User: The target is a bacterial DUF1398 domain-containing protein, and the design is an 84-residue minibinder.

Target sequence: MSGVEPDVQTVMEDCVRGSDEGRLTFPEVVKRLKEAGVERYTADLCRAEKTFYMPDGASHVVASRQHHRPPAEAFSPAAIDAALRAIQAQKIDYTTFCEQIAAAGCVSYLVSLAGRRAVYSGRTGETFVEPFPAGVK

Starting binder: HRKLTEKEKNDIEDELWIANEKKTKPLKIEIVAYERQIAALKAKGADDANAEVVGLNAKIGALERQVDGHDAEMAEKVKILWAQ

Co-folded model of the target and the binder:
């Protein structure tokens, strides 16, 4: 109950690596995590890590390779939206995406598989919400 | 026969999303490659009327129409799914 099963940990780690390396699309990551029973995960842009949560409260932290300048003081929803459109259009990779949302004031984001949305948060607690499927608009 | 639950509809929508991304991602990568070629030509002094720029923009337009077609097909399948 205090830990995540090793096979599920492997899925989480493969998803982080696949995203960092541009090998997995976001919908593929969502599908793999749902099949493994993951409820949600957070990406902490300040710590360069992702934390995955199971419905029973178990959690697992995976180091991300995304290192960038500290998040900007002001939160810009417009700049976060622009970064999202750019990565969805393949104009930027995940490394550049993380740099751009940090420059837009994002300190962390939550991906809720149960809630089918991503929530980008700033230093002030302001949020920008992107529902799934992303980019359908 | 049997009505789909909301969870089943959500799962089907996710599969449609994944399938569409597999179709459109390589097209989008190709568009970006052509856009970068245009940017390189313009850095050397070409304008929008340059014959190579015009040709590359035509290729981008054709690819954009293919992406739009796939997105429209997915949107229609999602609409039918939630009408059930």
């Amino acid at each position: 109950m205090s830990g995540v099963e090793p096979d599920v940990q492997t899925v989480m780690e493969d998803c982080v690596r696949g995203s960092d390396e541009g090998r997995l699309t976001f919908p593929e990551v969502v599908k793999r995590l749902k099949e493994a029973g993951v409820e949600r995960y957070t990406a902490d842009l300040c710590r360069a890590e992702k934390t995955f949560y199971m419905p029973d409260g178990a959690s697992h932290v995976v180091a991300s390779r995304q290192h960038h300048r500290p998040p900007a003081e002001a939160f810009s929803p417009a700049a976060i939206d622009a970064a999202l459109r750019a990565i969805q259009a393949q104009k930027i990779d995940y490394t550049t995406f993380c740099e751009q949302i940090a420059a837009a004031g994002c300190v962390s984001y939550l991906v809720s598989l149960a809630g089918r949305r991503a929530v980008y948060s700033g230093r002030t607690g302001e949020t920008f919400v992107e529902p799934f499927p992303a980019g359908v608009k | 026969h049997r009505k789909l639950t909301e969870k089943e509809k959500n799962d089907i929508e996710d599969e449609l999303w994944i399938a569409n991304e597999k179709k459109t991602k390589p097209l989008k990568i190709e568009i970006v490659a052509y856009e970068r070629q245009i940017a390189a030509l313009k850095a050397k002094g070409a304008d929008d009327a340059n014959a190579e720029v015009v040709g590359l923009n035509a290729k981008i337009g054709a690819l954009e129409r293919q992406v739009d077609g796939h997105d429209a097909e997915m949107a229609e399948k999602v609409k039918i799914l939630w009408a059930q």

Where do they meet?

Expert: The binder's first helix lies across target Phe26, Pro27, Val30, Phe132 and Pro133, a nonpolar patch bordered by Lys31, Lys34 and Arg116, and extends to the target's Gln88 to Lys91 stretch. Structures and outcomes here are computed rather than measured, with each substitution's effect inferred from a prediction of the interface.

User: Binder Lys28 hydrogen-bonds to the backbone of target Gln88 and rests against Ala89 and Gln90. Is the binder weaker or stronger with K28Y?

Expert: Much weaker, by prediction. No reliable bound arrangement emerges, perhaps because a rigid ring cannot reproduce lysine's reach to that backbone.

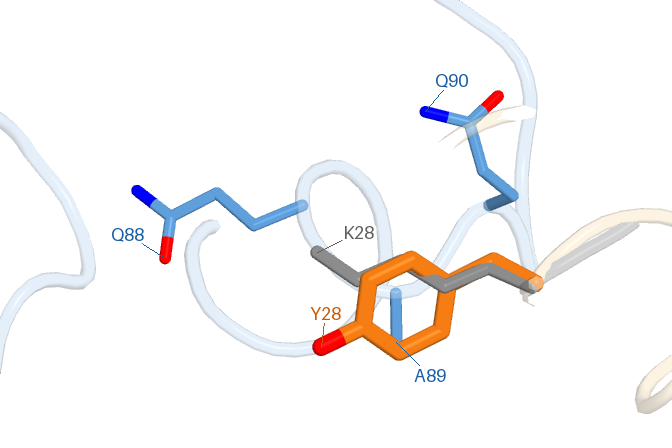
K28Y overlaid on the earlier pose near target Gln88, Ala89 and Gln90, with the old side chain gray, the new one orange and target residues blue. In every panel, a dashed line is a polar contact in that particular model; only those that persist from model to model count as bonds in the text.

User: Binder Glu21 touches target Pro27, while binder Lys44 has no steady partner. What is the expected effect of E21H+K44N?

Expert: It is expected to enhance binding, and this candidate becomes the reference, the design that substitutions build on. His21 keeps the proline contact and hydrogen-bonds to target Thr25. Binder Lys25 trades target Gln90 for a salt bridge with Glu28, and binder Trp17 and Met74 reach target Ala134 and Val136, respectively. Histidine is the likelier cause, since Asn44 makes no steady contact, but the two changed together.

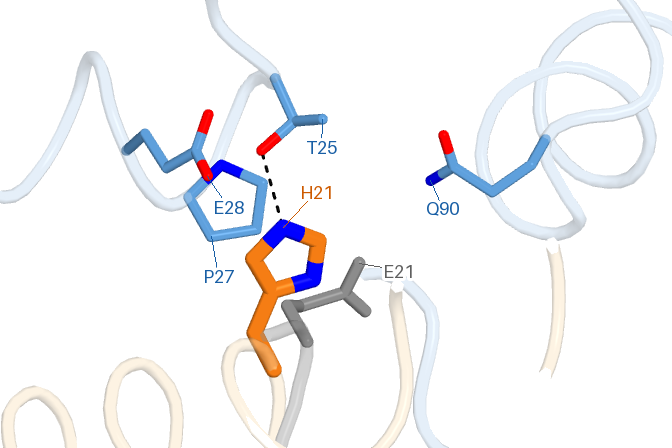
E21H with target Thr25, Pro27, Glu28 and Gln90.

User: Binder Trp17 covers the nonpolar patch and hydrogen-bonds to the backbone of target Ala134. Does W17E cost us anything?

Expert: Yes, a great deal of predicted binding is lost. The binder has no convincing placement, probably because a small charged group cannot replace a broad ring on nonpolar surface.

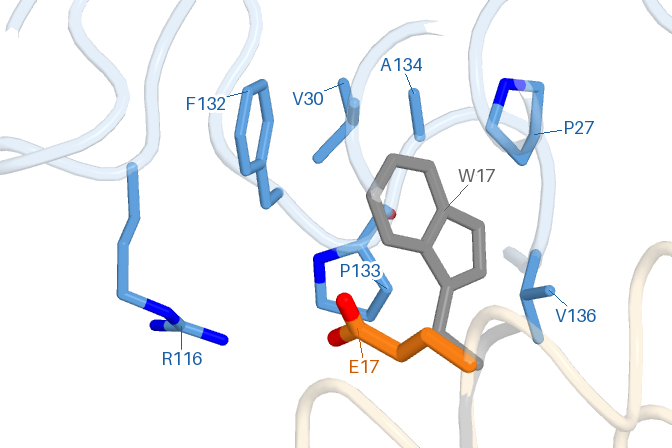
W17E on the earlier pose, with target Pro27, Val30, Phe132 and Pro133.

User: Binder Ile18 leans on target Lys31, and binder Glu35 grazes target Lys91. If I18D+E35K were built, would it beat the reference?

Expert: Probably not; it is predicted to fall far short, with no dependable pose. Losing a nonpolar contact or putting positive charge near target Lys91 could each be responsible.

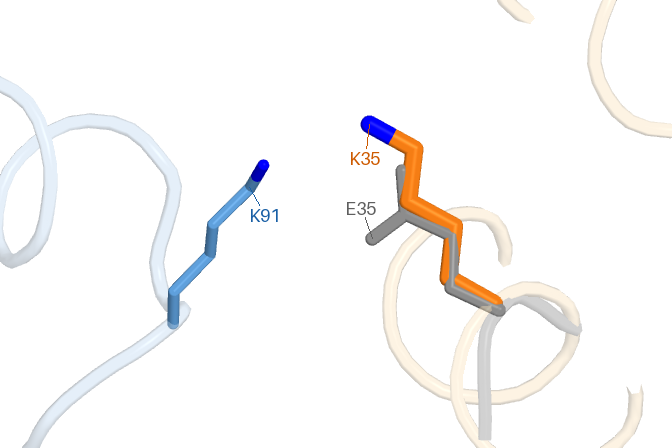
E35K on the earlier pose, beside target Lys91.

User: Binder His21 contacts target Thr25 and Pro27. So if I introduce H21A, does binding go down?

Expert: Yes, predicted binding drops. Alanine still touches the proline but loses the threonine and its hydrogen bond, which supports a role for histidine in the earlier gain.

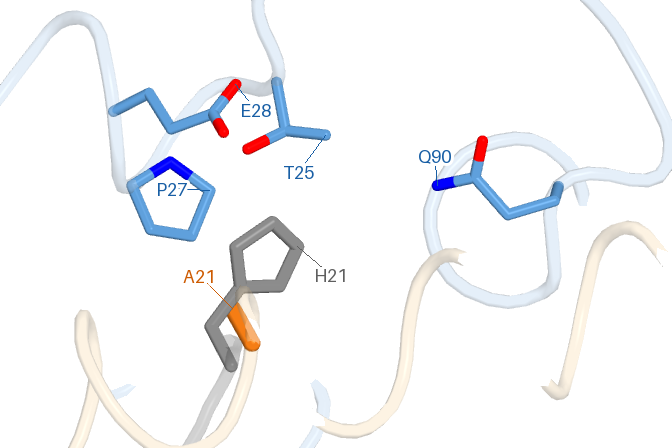
H21A with target Thr25, Pro27, Glu28 and Gln90.

User: Binder Lys28 still bonds to the backbone of target Gln88. Relative to the reference, would K28E raise or lower binding?

Expert: Lower it sharply, most likely. The modelled placement becomes uncertain. Glutamate cannot donate a hydrogen bond to a backbone carbonyl, so this result and the tyrosine one both suggest a need for a long, flexible donor.

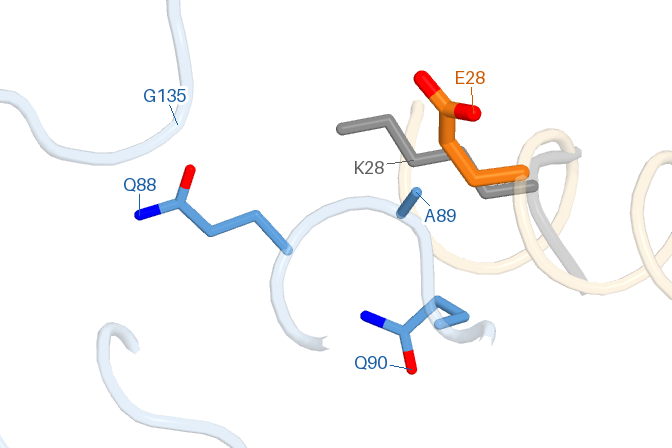
K28E on the earlier pose, near target Gln88, Ala89 and Gln90.

User: Binder Glu35 and Arg36 both just brush target Lys91. Weaker or stronger with E35R+R36Y?

Expert: Far weaker in the prediction, with no settled pose. Such marginal contacts do not explain so large a loss. Positive charge at binder position 35 is again a suspect, though it is not isolated.

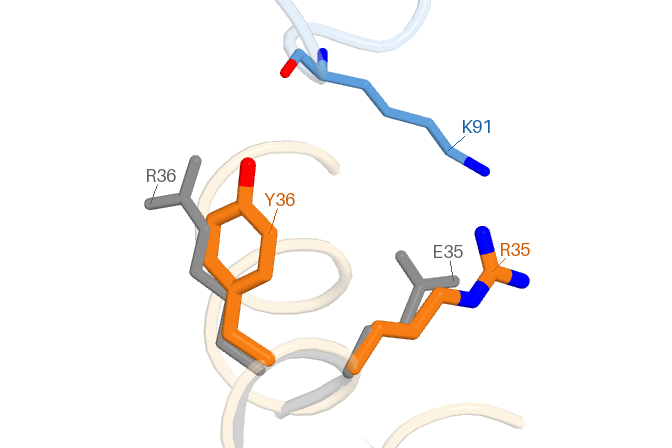
E35R+R36Y on the earlier pose, beside target Lys91.

User: In the reference, binder Glu13 forms a salt bridge with target Arg116, and binder Ile18 meets target Lys31. In short, what should E13Q+I18A do?

Expert: It is expected to diminish binding greatly, and no trustworthy complex emerges. Glutamine removes a charge and alanine removes nonpolar bulk, but this candidate cannot separate their effects.

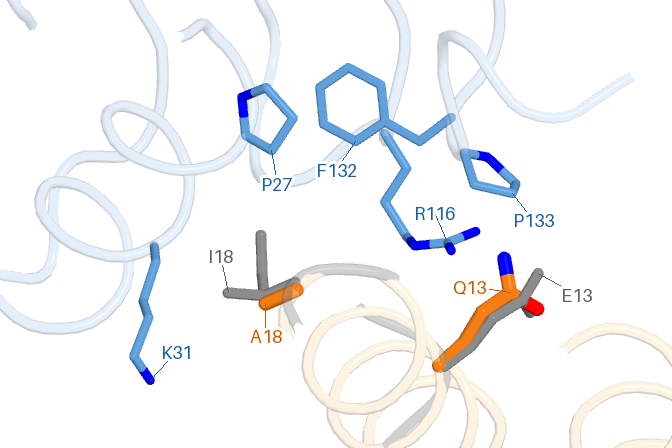
E13Q+I18A on the earlier pose, with target Pro27, Lys31 and Arg116.

User: Binder Trp17 spans the nonpolar patch, and binder Lys28 holds the target Gln88 backbone. Does W17Y+K28R cost any binding?

Expert: Yes, the predicted loss is large. Tyr17 reaches only target Pro133 and Val136, while Arg28 stays against target Ala89 and Gln90 without the hydrogen bond. Both substitutions preserve chemical class yet lose contacts, so either may be to blame.

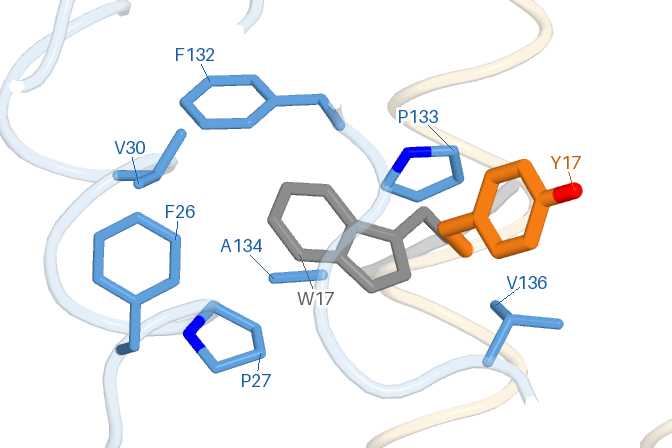
W17Y with target Phe26, Pro27, Val30, Phe132, Pro133 and Val136.

User: Take binder Ile18 alone, against target Lys31. Assuming I18V were built, would it beat the reference?

Expert: Probably not; its computed binding is far poorer and its position unresolved. Valine is only one carbon smaller, which suggests that isoleucine's full reach toward the lysine's hydrocarbon stem matters.

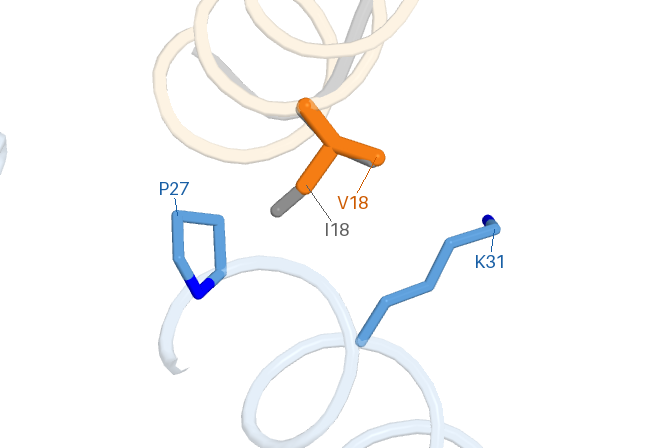
I18V on the earlier pose, with target Pro27 and Lys31.

User: Binder Glu13 pairs with target Arg116. If I introduce E13S, does binding go down?

Expert: No, predicted binding goes up, and this candidate becomes the reference. Ser13 only skims target Arg116 and Ala134. Binder Val78, on the second helix, now meets that alanine, while binder Trp17 loses its contacts there and binder Met74 leaves target Val136. A smaller side chain may let the surfaces settle differently, though the contacts do not clearly explain the gain.

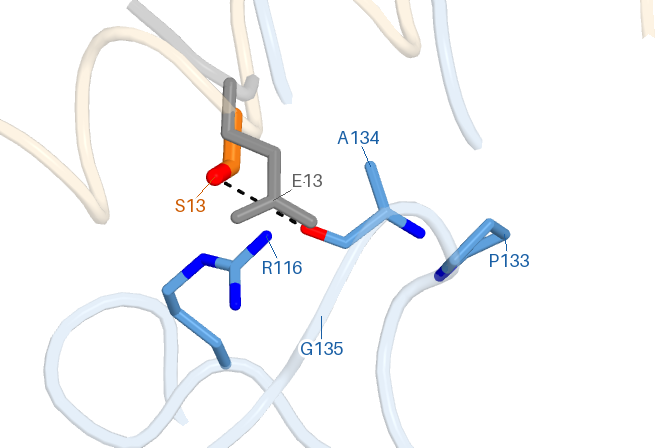
E13S with target Arg116, Pro133, Ala134 and Gly135.

User: Binder Ile18 and Val78 touch target Lys31 and Ala134, respectively. Would I18E+V78W raise or lower binding relative to this reference?

Expert: Lower it greatly, by prediction, leaving no reliable pose. Glutamate might in principle pair with the lysine, but it gives up isoleucine's shape, and tryptophan may crowd the target loop.

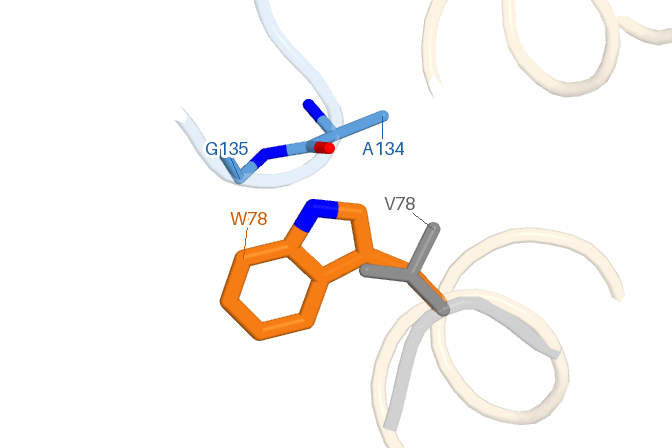
V78W on the earlier pose, near target Ala134 and Gly135.

User: Binder Ser13 skims target Arg116 and Ala134, and binder Val54, on the second helix, has no steady target contact. Weaker or stronger with S13E+V54A?

Expert: Much weaker, as modelled. Neither new residue holds a target contact, and the binder shifts, losing the packing of its Asp14 against target Arg116 and its Val78 against target Ala134. Restoring glutamate undoes the previous gain, but the drop is larger than that, suggesting that V54A also hurts, perhaps through the binder's own fold.

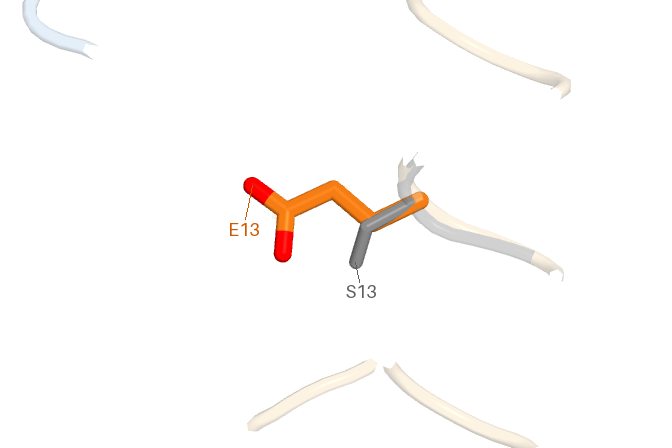
S13E with the old binder laid onto the new pose, and no target residue close enough to draw.

User: With binder Ile18 on target Lys31 and binder Val78 on target Ala134, what is the expected effect of I18R+V78L?

Expert: It is expected to diminish binding severely, with no clear docking position. Arginine would bring positive charge near target Lys31 and Lys34, a plausible cause, although leucine's share is unknown.

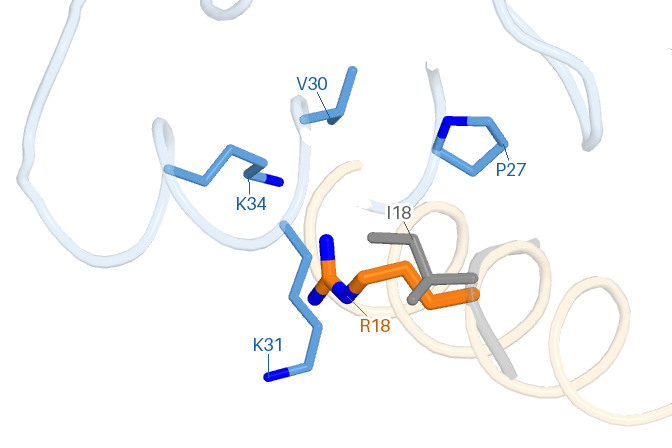
I18R on the earlier pose, with target Pro27, Val30, Lys31 and Lys34.

User: Binder Asn10 touches target Arg116, while binder Lys25 touches target Thr25 and pairs with target Glu28. Does N10D+K25R cost us anything?

Expert: No cost; predicted binding holds about level, and the reference stays. Asp10 adds a salt bridge to target Arg116, while Arg25 exchanges the lysine's salt bridge for a hydrogen bond to target Gln90. The effects may cancel, or both may be small.

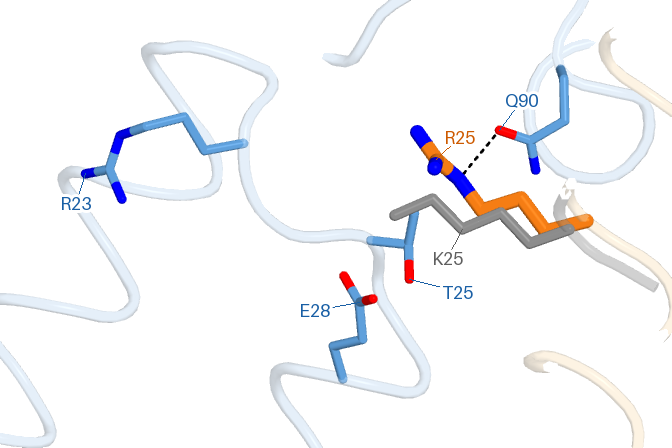
K25R with target Arg23, Thr25, Glu28 and Gln90.

User: Binder Ile29 lies against target Gln90, and binder Met74 grazes target Ala134. If built, would I29Q+M74F beat the reference?

Expert: Probably not; they are predicted to be about even, so the reference is kept. Gln29 retains the contact, Phe74 rests on target Pro133 and Ala134, and binder Asn10 gains a hydrogen bond to target Arg116. Added contacts need not improve predicted binding.

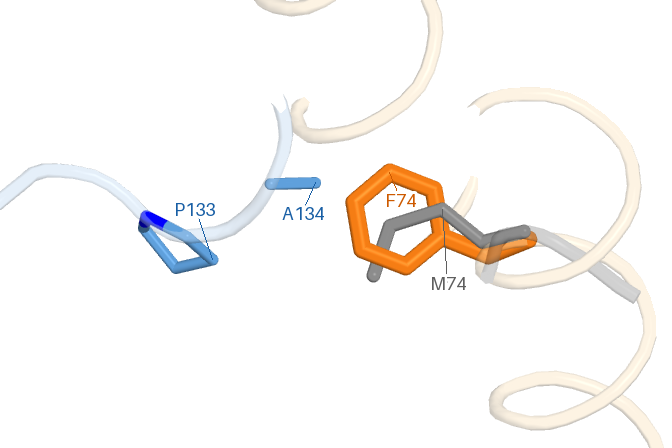
M74F with target Pro133 and Ala134.

User: Which design is best overall?

Expert: The one carrying E13S+E21H+K44N, which is predicted to bind far better than the start and has a confidently modelled interface.

Final binder: HRKLTEKEKNDISDELWIANHKKTKPLKIEIVAYERQIAALKANGADDANAEVVGLNAKIGALERQVDGHDAEMAEKVKILWAQ

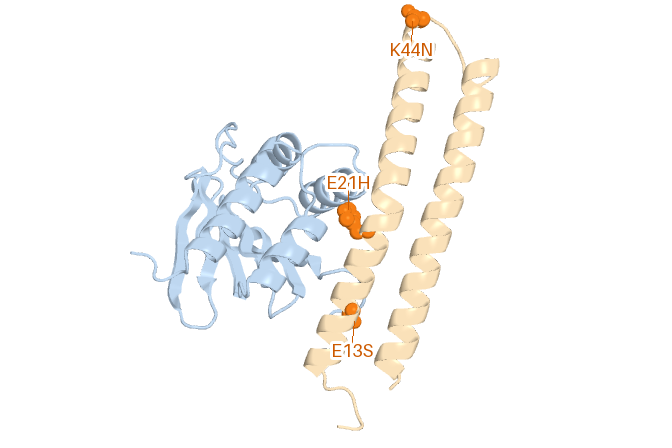
The whole final complex, with the target pale blue, the binder pale orange and the side chains of E13S+E21H+K44N as orange spheres.

User: What does this target want from a binder?

Expert: The predictions favor a helix presenting tryptophan at 17 to the nonpolar patch, isoleucine at 18 to target Lys31, and lysine at 28 to the target Gln88 backbone. They also favor a hydrogen-bonding histidine at 21 beside target Thr25, and a small serine over glutamate at 13.

Around these, binder Asp11 and Asp14 pair with target Lys34, Asp14 also pairs with target Arg116, and binder Val32 and Val78 meet target Lys91 and Ala134, though no candidate isolates their value. Binder positions 10, 25, 29 and 74 tolerate the paired substitutions tried.

The predictions argue against glutamate at binder 17 or 28, tyrosine at 28, and even a slight trimming of Ile18. Less certainly, because the substitutions came in pairs, they disfavor charge at 18, positive charge at 35, more bulk at 78 and alanine at 54.